Side-chain preferences of a nanobody designed against a DUF86 domain-containing protein

The nanobody covered a largely helical surface of its target, a DUF86 domain-containing protein, where nonpolar side chains lay among glutamines and charged residues. No experiments informed this work: both the structures and the effects on binding were predicted by computation.

Target sequence: MSSEGLQGYLDRMHEAASDVSKFIEGMEKDAFLKDVIMQRAIGMSLLMVGEVATRIIEVYPEFVEEHSELQWRQIRGMRNRIAHGYFDIDLGLVWDTAKKAIPDLLDKLYLIRHWQAEGE

Starting nanobody sequence: QVQLQESGGGLVQAGGSLRLSCAASGGTSIIAIMAWFRQAPGKAREFAAGIRITDGSTDYEDSVKGRFTISRDNAKNTMYLQMNSLKPEDTAVYYCAARSLLELVDSFDEDDLDYWGKGTQVTVSS

Backbone model:
Amino acid sequence: MSSEGLQGYLDRMHEAASDVSKFIEGMEKDAFLKDVIMQRAIGMSLLMVGEVATRIIEVYPEFVEEHSELQWRQIRGMRNRIAHGYFDIDLGLVWDTAKKAIPDLLDKLYLIRHWQAEGE
Amino acid sequence: QVQLQESGGGLVQAGGSLRLSCAASGGTSIIAIMAWFRQAPGKAREFAAGIRITDGSTDYEDSVKGRFTISRDNAKNTMYLQMNSLKPEDTAVYYCAARSLLELVDSFDEDDLDYWGKGTQVTVSS
């Protein structure tokens, strides 16, 4: 019962990814690189995205195989990289991920979430 | 999904030049690096040149340094490899490769590249 099922995990992943976009809205890269609080907020949100993706991989491997348009291995790799040593990560890469990769992920999550809801 | 397509390979005399192109499509905004690898007959595939999309910095394998120039056209999502002063030992299949921003790594290690083209043959006759 503690499991919310696949739709619940997808919703949590979407929420964490959406938070990244909300947090950096209107921010410039130079401001981000100087804002330790925002750096940590983005880092934690990216970690949460990766953590939920890792759980989906573990619990719903057939779904992951069916939806290869999401970069599951890379998202899990992101989680592992952050957890292992966030302070060693190039903050420019964190910024570019938040500004460029997360919107792409949100678009894909939107399509998958609507497909899953209709497929049941 | 990111797709990479090489073009520009062919047969050229030693001392000649070729320009390889790698067109990227399908979500290219998530690419952190692009690179060229090459595989000569009977040899392992090896790094030749790479470019980091985030800052434009480049890196080259020692044997091509000064002869090869990697560049990109962000508007066309196309990477180029200008190969000058070609030698017979440059004969190889040249592969375009790319790495996602999502892993938060900008390494050119072959095992870390996510996307690969099918390759284009370059043959340098003596």

Residues were numbered sequentially along each chain, without an antibody numbering scheme. Substitutions always refer to the binder, and target residues are identified as such. Most starting contacts came from CDR3, with I30 of CDR1 and T54 of CDR2 also touching the target. Each variant was built on, and compared with, the baseline, meaning the best design up to that point.

The variant combining E103R and D114R ranked far lower than the starting design and could not be placed reliably on the target. Both acidic CDR3 residues had formed salt bridges with target R73. Reversing their charges probably turned attraction into repulsion on a surface that also carried target R81.

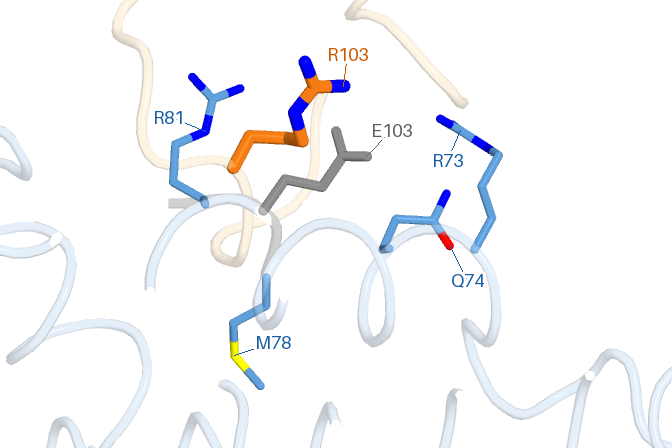
E103R laid onto the baseline pose near target R73, Q74 and R81, with the old side chain gray, the new one orange and target residues blue. Throughout, dashed lines are the polar contacts of just the one model drawn; the text follows the consensus of the predictions, so the two can differ.

L102R, L104P and D114P together were computed to be strongly unfavorable, leaving the binding mode uncertain. Binder L102 had rested against target Q71, Q74 and A101, and binder L104 against a nonpolar patch formed by target M78, I82, I89, L93, V94 and T97. Arginine brought charge to a site that had held a hydrocarbon, while the prolines may have distorted CDR3.

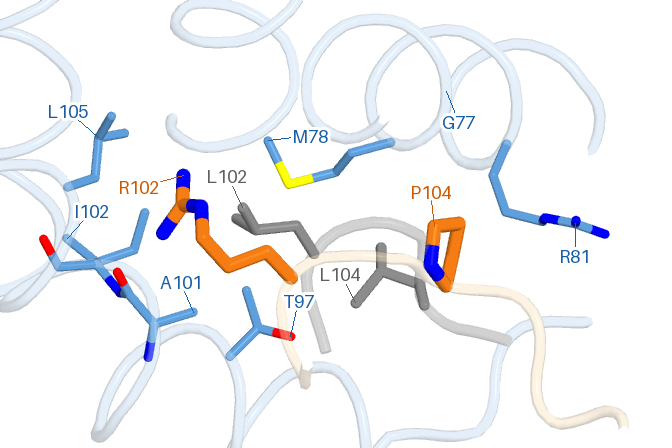
L102R and L104P laid onto the baseline pose near target M78, R81, T97 and A101.

With L102G and D114S, the design was a much poorer predicted binder and had no dependable pose. Glycine removed the side chain that met target Q71, Q74 and A101, and serine could not keep the salt bridge to target R73. Either loss could have contributed.

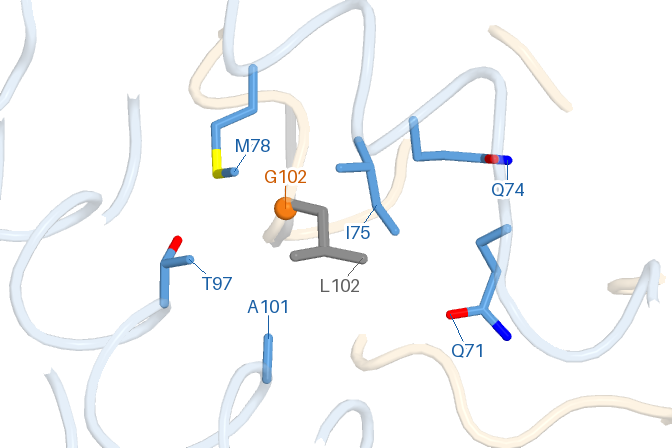
L102G beside target Q71, Q74 and A101.

The modelled interface deteriorated sharply with I30T, R99I and L104E, and no convincing complex emerged. Threonine shortened the contact of I30 with target Q71, A101 and D104, while isoleucine removed a positive charge near target R81. Glutamate at 104 seemed the likeliest liability, since burying a carboxylate in a nonpolar patch is costly.

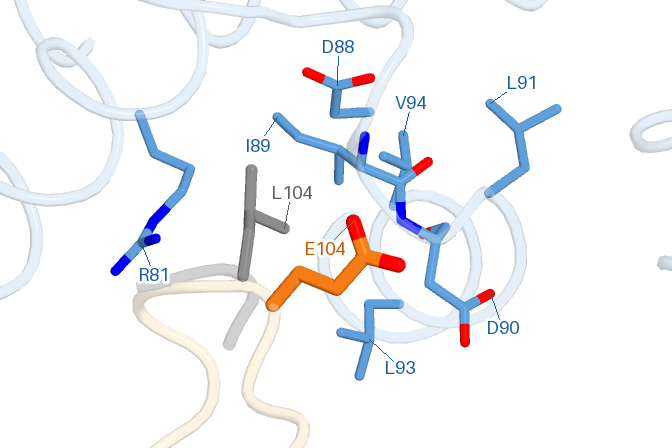
L104E laid onto the baseline pose near target I89, D90, L93 and V94.

The pair L102F and V105S ranked higher and became the baseline. F102 kept the leucine's contacts and also reached target I75, M78, T97 and L105, whereas S105 only grazed target R81, on which the valine had rested, and target L93. The aromatic ring appeared to fill a hydrophobic pocket more completely, although its effect was not separated from that of the serine.

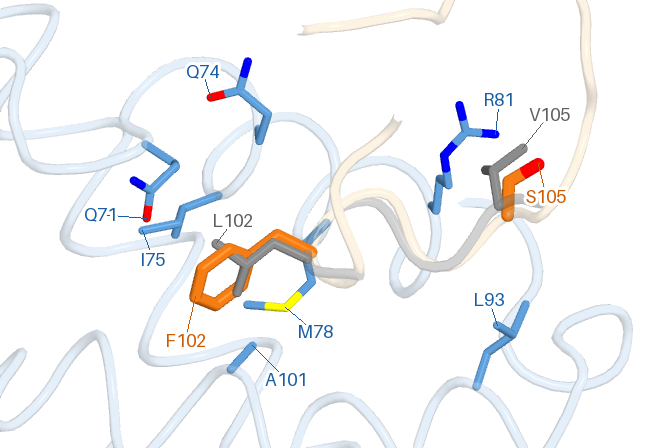
L102F and V105S among target Q74, I75, M78, R81 and A101.

Adding R99Y and D114S gave a poorer predicted binder. Y99 formed a hydrogen bond with target R81, where the arginine had made no lasting contact, and S114 preserved the aspartate's hydrogen bond and packing with target Q74. These contacts did not explain the decline.

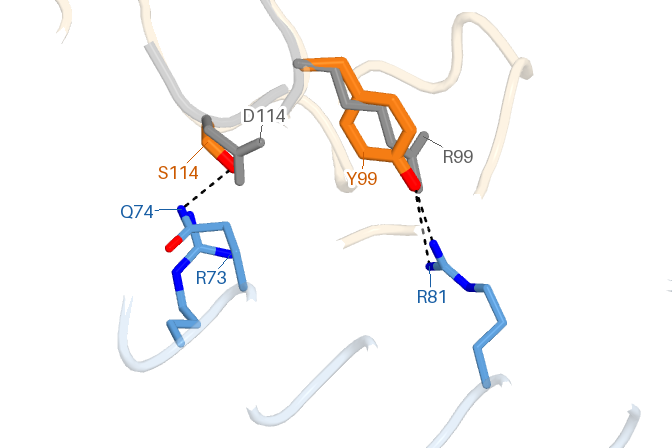
R99Y and D114S near target R73, Q74 and R81.

T54H with D114I left the ranking essentially unchanged, and neither was kept. In CDR2, histidine lay against target L93, which threonine had only brushed. I114 still touched target Q74 but could not hydrogen-bond to it, and binder F102 lost contact with target T97. Small gains and losses may have cancelled.

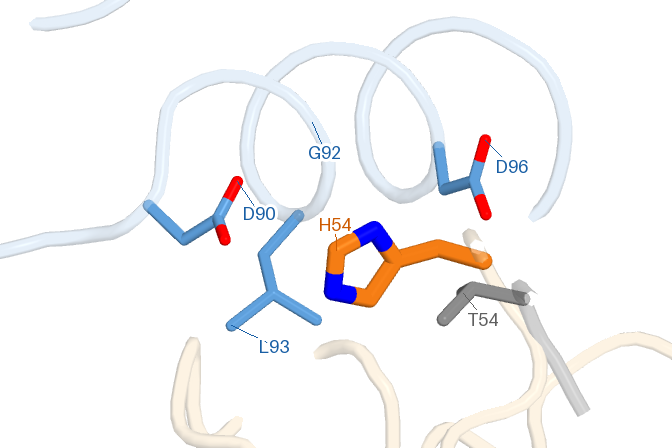
T54H beside target L93 and D96.

A variant carrying S29H, S100P and L104A ranked far lower, with no reliable placement. Binder S29 had been marginal to the interface and S100 had touched target Q74. Alanine was presumably too short to cover target M78, I82, I89 and V94 as leucine had, and proline may also have constrained the loop.

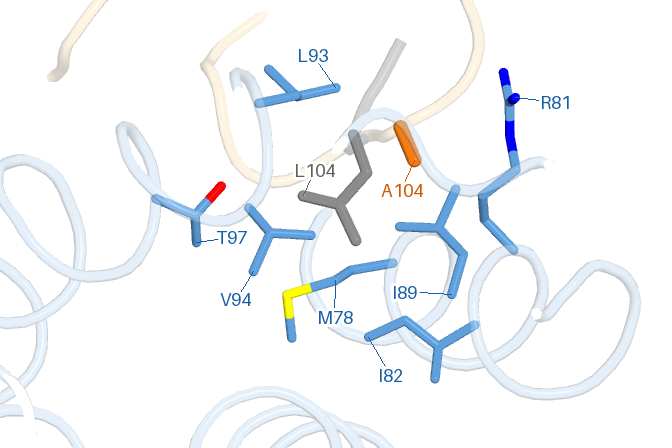
L104A facing target M78, I82, I89 and V94.

The combination of I30V, L101V and S105R was computed to be highly unfavorable, and its pose remained unresolved. Binder L101 had lain along target D96, K100 and A101, with a backbone hydrogen bond to target T97. Both valines shortened contacting side chains, and the arginine introduced a like charge near target R81, so several causes were plausible.

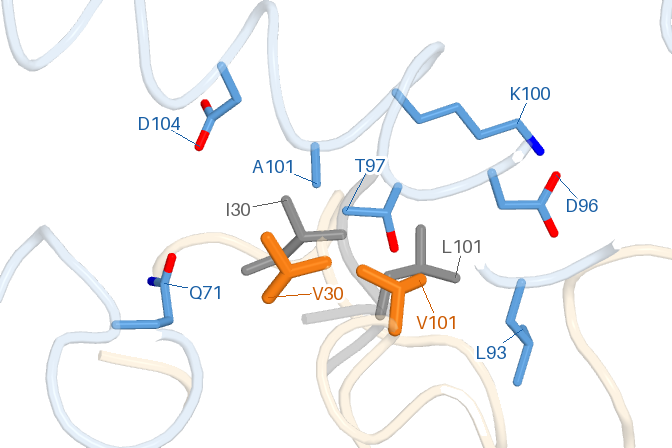
L101V and I30V near target Q71, D96, T97, K100 and A101.

R99E, E103Y and D114G improved the modelled interface and were all carried into a new baseline. Unlike the arginine, which had no steady partner, E99 formed a salt bridge with target R73 and a hydrogen bond with target Q74. Y103 gave up the glutamate's salt bridge, by then made with target R81, but lay against target G77 and R81 and kept the backbone hydrogen bond to the latter. G114 relinquished target Q74, which binder Y115 now engaged. The acidic group had in effect moved to a position that could reach target R73, while a flat ring covered the space over a target glycine. No substitution could be credited alone.

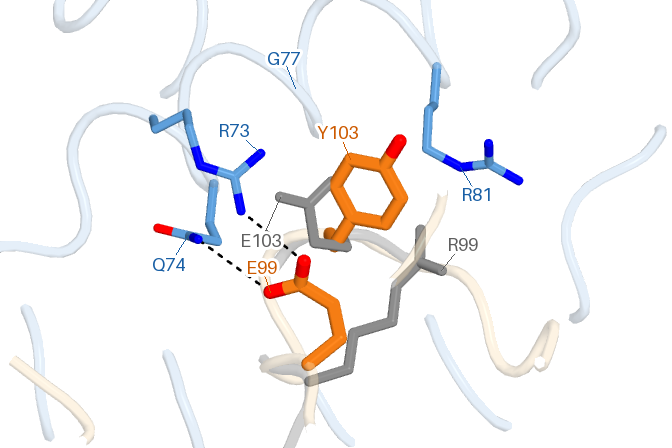
E103Y and R99E against target R73, Q74, G77 and R81.

Introducing L104F, S105Y and Y115A produced a far poorer predicted binder. F104 reached target L46 but lost target I89 and L93, Y105 merely retained contact with target R81, and A115 abandoned the hydrogen bond and packing with target Q74. Binder L101 also lost its backbone hydrogen bond to target T97, suggesting that the added bulk may have unsettled the loop.

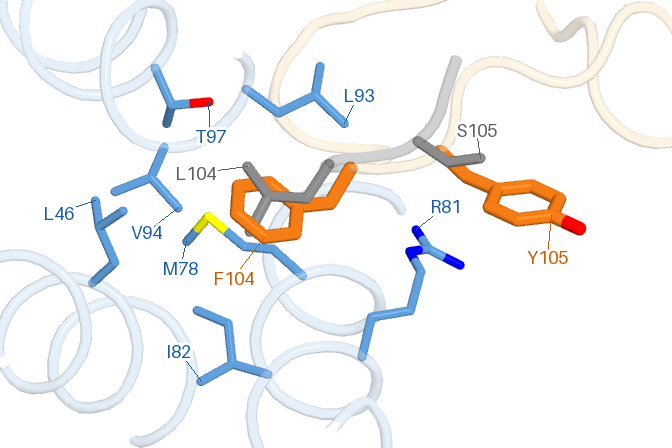
L104F and S105Y near target L46, M78, R81 and I82.

E99M and S105V, the latter restoring the starting residue, ranked far below the baseline. Valine touched target R81 as serine had, but methionine kept none of the glutamate's contacts with target R73 and Q74. Hydrogen bonds from binder Y115 and the backbone of binder L104 also disappeared. This pointed to the carboxylate at 99 as important, without excluding a contribution from serine at 105.

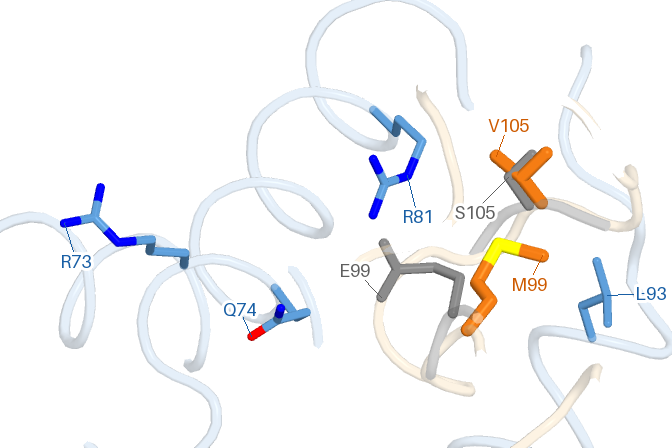
E99M and S105V near target R73, Q74 and R81.

The set S100G, F102Y and D106T was computed to be unfavorable. Y102 occupied much the same pocket and hydrogen-bonded to the backbone of target A101, but no longer reached target L105. G100 lost a faint contact, and T106 stayed on target L93 while removing a like charge near target D90. These apparent gains may have been outweighed by the loss of hydrogen bonds from binder E99 to target Q74 and from the backbone of binder L104 to target R81.

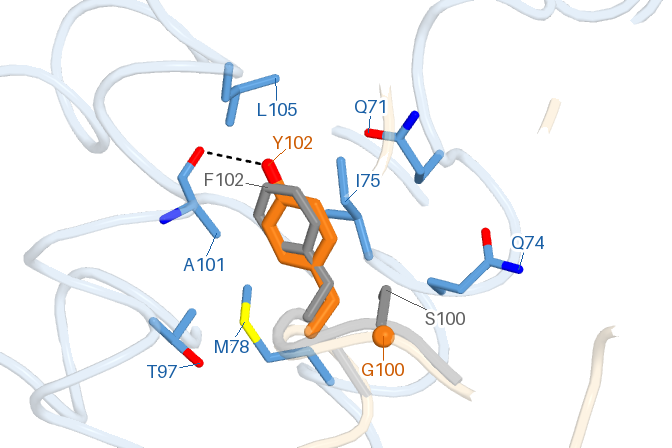
F102Y and S100G near target Q74, I75, M78, A101 and L105.

With L101F, Y103F and L104F, the modelled interface deteriorated severely, and no trustworthy pose was found. Y103F removed only a hydroxyl, but the other substitutions replaced well-packed leucines with rigid rings. Together with F102, this made a continuous aromatic stretch that was possibly too bulky for the surface.

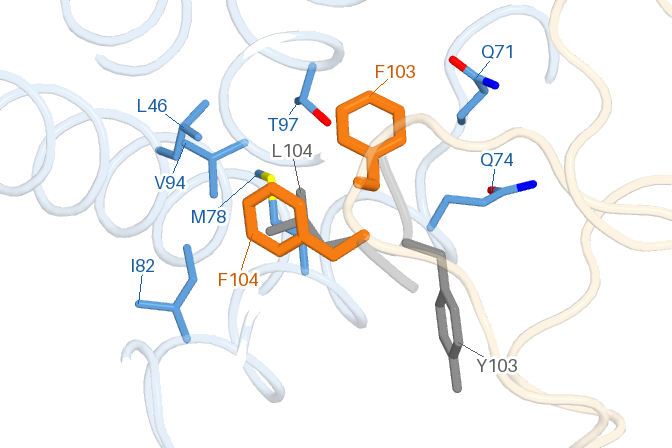
L104F and Y103F near target Q74, M78, I82 and V94.

The variant with Y103D and D106Y ranked lower. D103 formed a salt bridge with target R81, as did binder D112, but the tyrosine's packing on target G77 and R81 was gone, along with the backbone hydrogen bond of binder L104. Y106 touched target L93 as the aspartate had. Charge pairing at this site apparently did not make up for the lost packing.

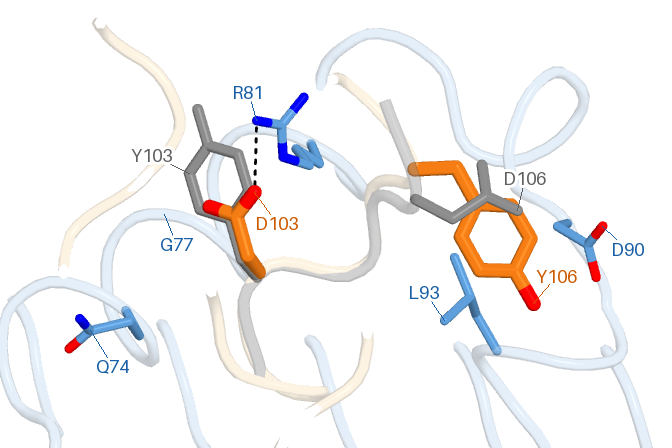
Y103D and D106Y near target G77, R81, D90 and L93.

L101G, Y103N and D106E yielded a much poorer predicted binder. G101 and N103 retained their backbone hydrogen bonds to target T97 and R81, respectively, but lost all side-chain packing, while E106 remained on target L93. Backbone bonding alone seemed insufficient at these positions.

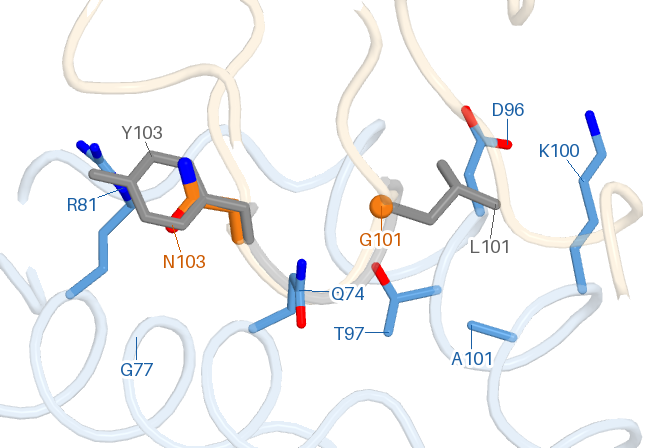
L101G and Y103N near target G77, R81, D96, T97 and K100.

Combining I30L, F102N and Y103F was computed to be very unfavorable. The pose shifted: N102 left the pocket for target L93 and T97, and F103 took its place against target Q74, I75, M78 and A101. L30 lost its hold on the target, and binder L101 lost its contacts with target D96 and T97. The rearrangement suggested that the pocket favored an aromatic ring, but that filling it from the adjacent position displaced the rest of the loop.

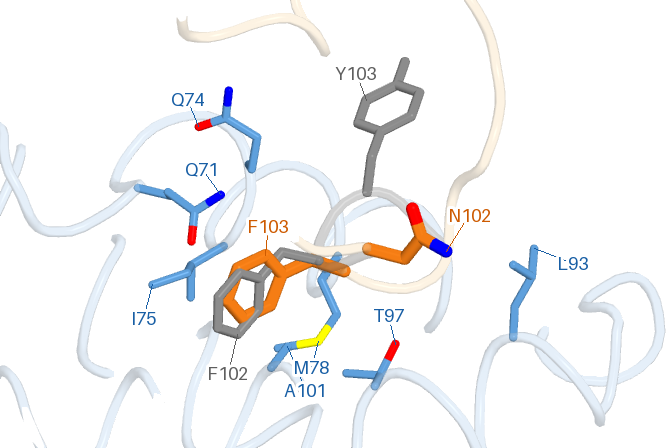
F102N and Y103F among target Q74, I75, M78, L93 and A101.

The best design overall carried R99E, L102F, E103Y, V105S and D114G. It ranked far higher than the starting nanobody, and its interface was predicted with moderate confidence.

Final nanobody sequence: QVQLQESGGGLVQAGGSLRLSCAASGGTSIIAIMAWFRQAPGKAREFAAGIRITDGSTDYEDSVKGRFTISRDNAKNTMYLQMNSLKPEDTAVYYCAAESLFYLSDSFDEDDLGYWGKGTQVTVSS

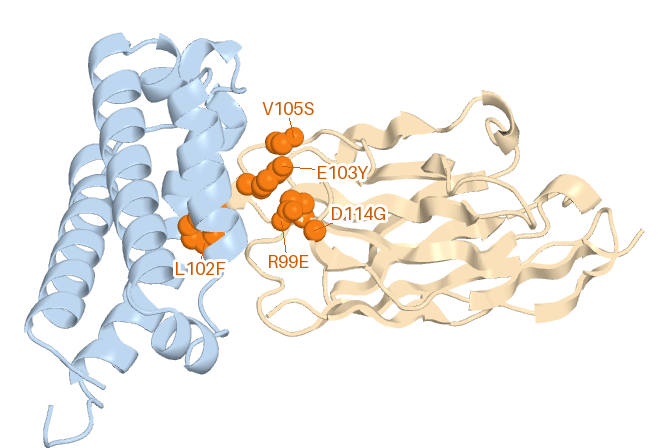
The final complex, with the target pale blue, the binder pale orange and side chains that differ from the start shown as orange spheres.

Because substitutions were always made in groups, the preferences at single positions remained inferences. The predictions favored an interface carried by binder positions 99 and 101 to 104: glutamate at 99 for target R73 and Q74, leucine at 101 along target D96, T97 and K100, phenylalanine at 102 in the pocket lined by target I75, M78, A101 and L105, tyrosine at 103 over target G77 and R81, and leucine at 104 on the patch around target I82, I89 and V94. Backbone hydrogen bonds to target T97 and R81 accompanied this packing, with binder I30 and Y115 in support and small residues at 105 and 114. The predictions disfavored added positive charge near the target's arginines, proline in CDR3, small or charged replacements for the hydrophobic core residues, and larger rings in place of the leucines at 101 and 104.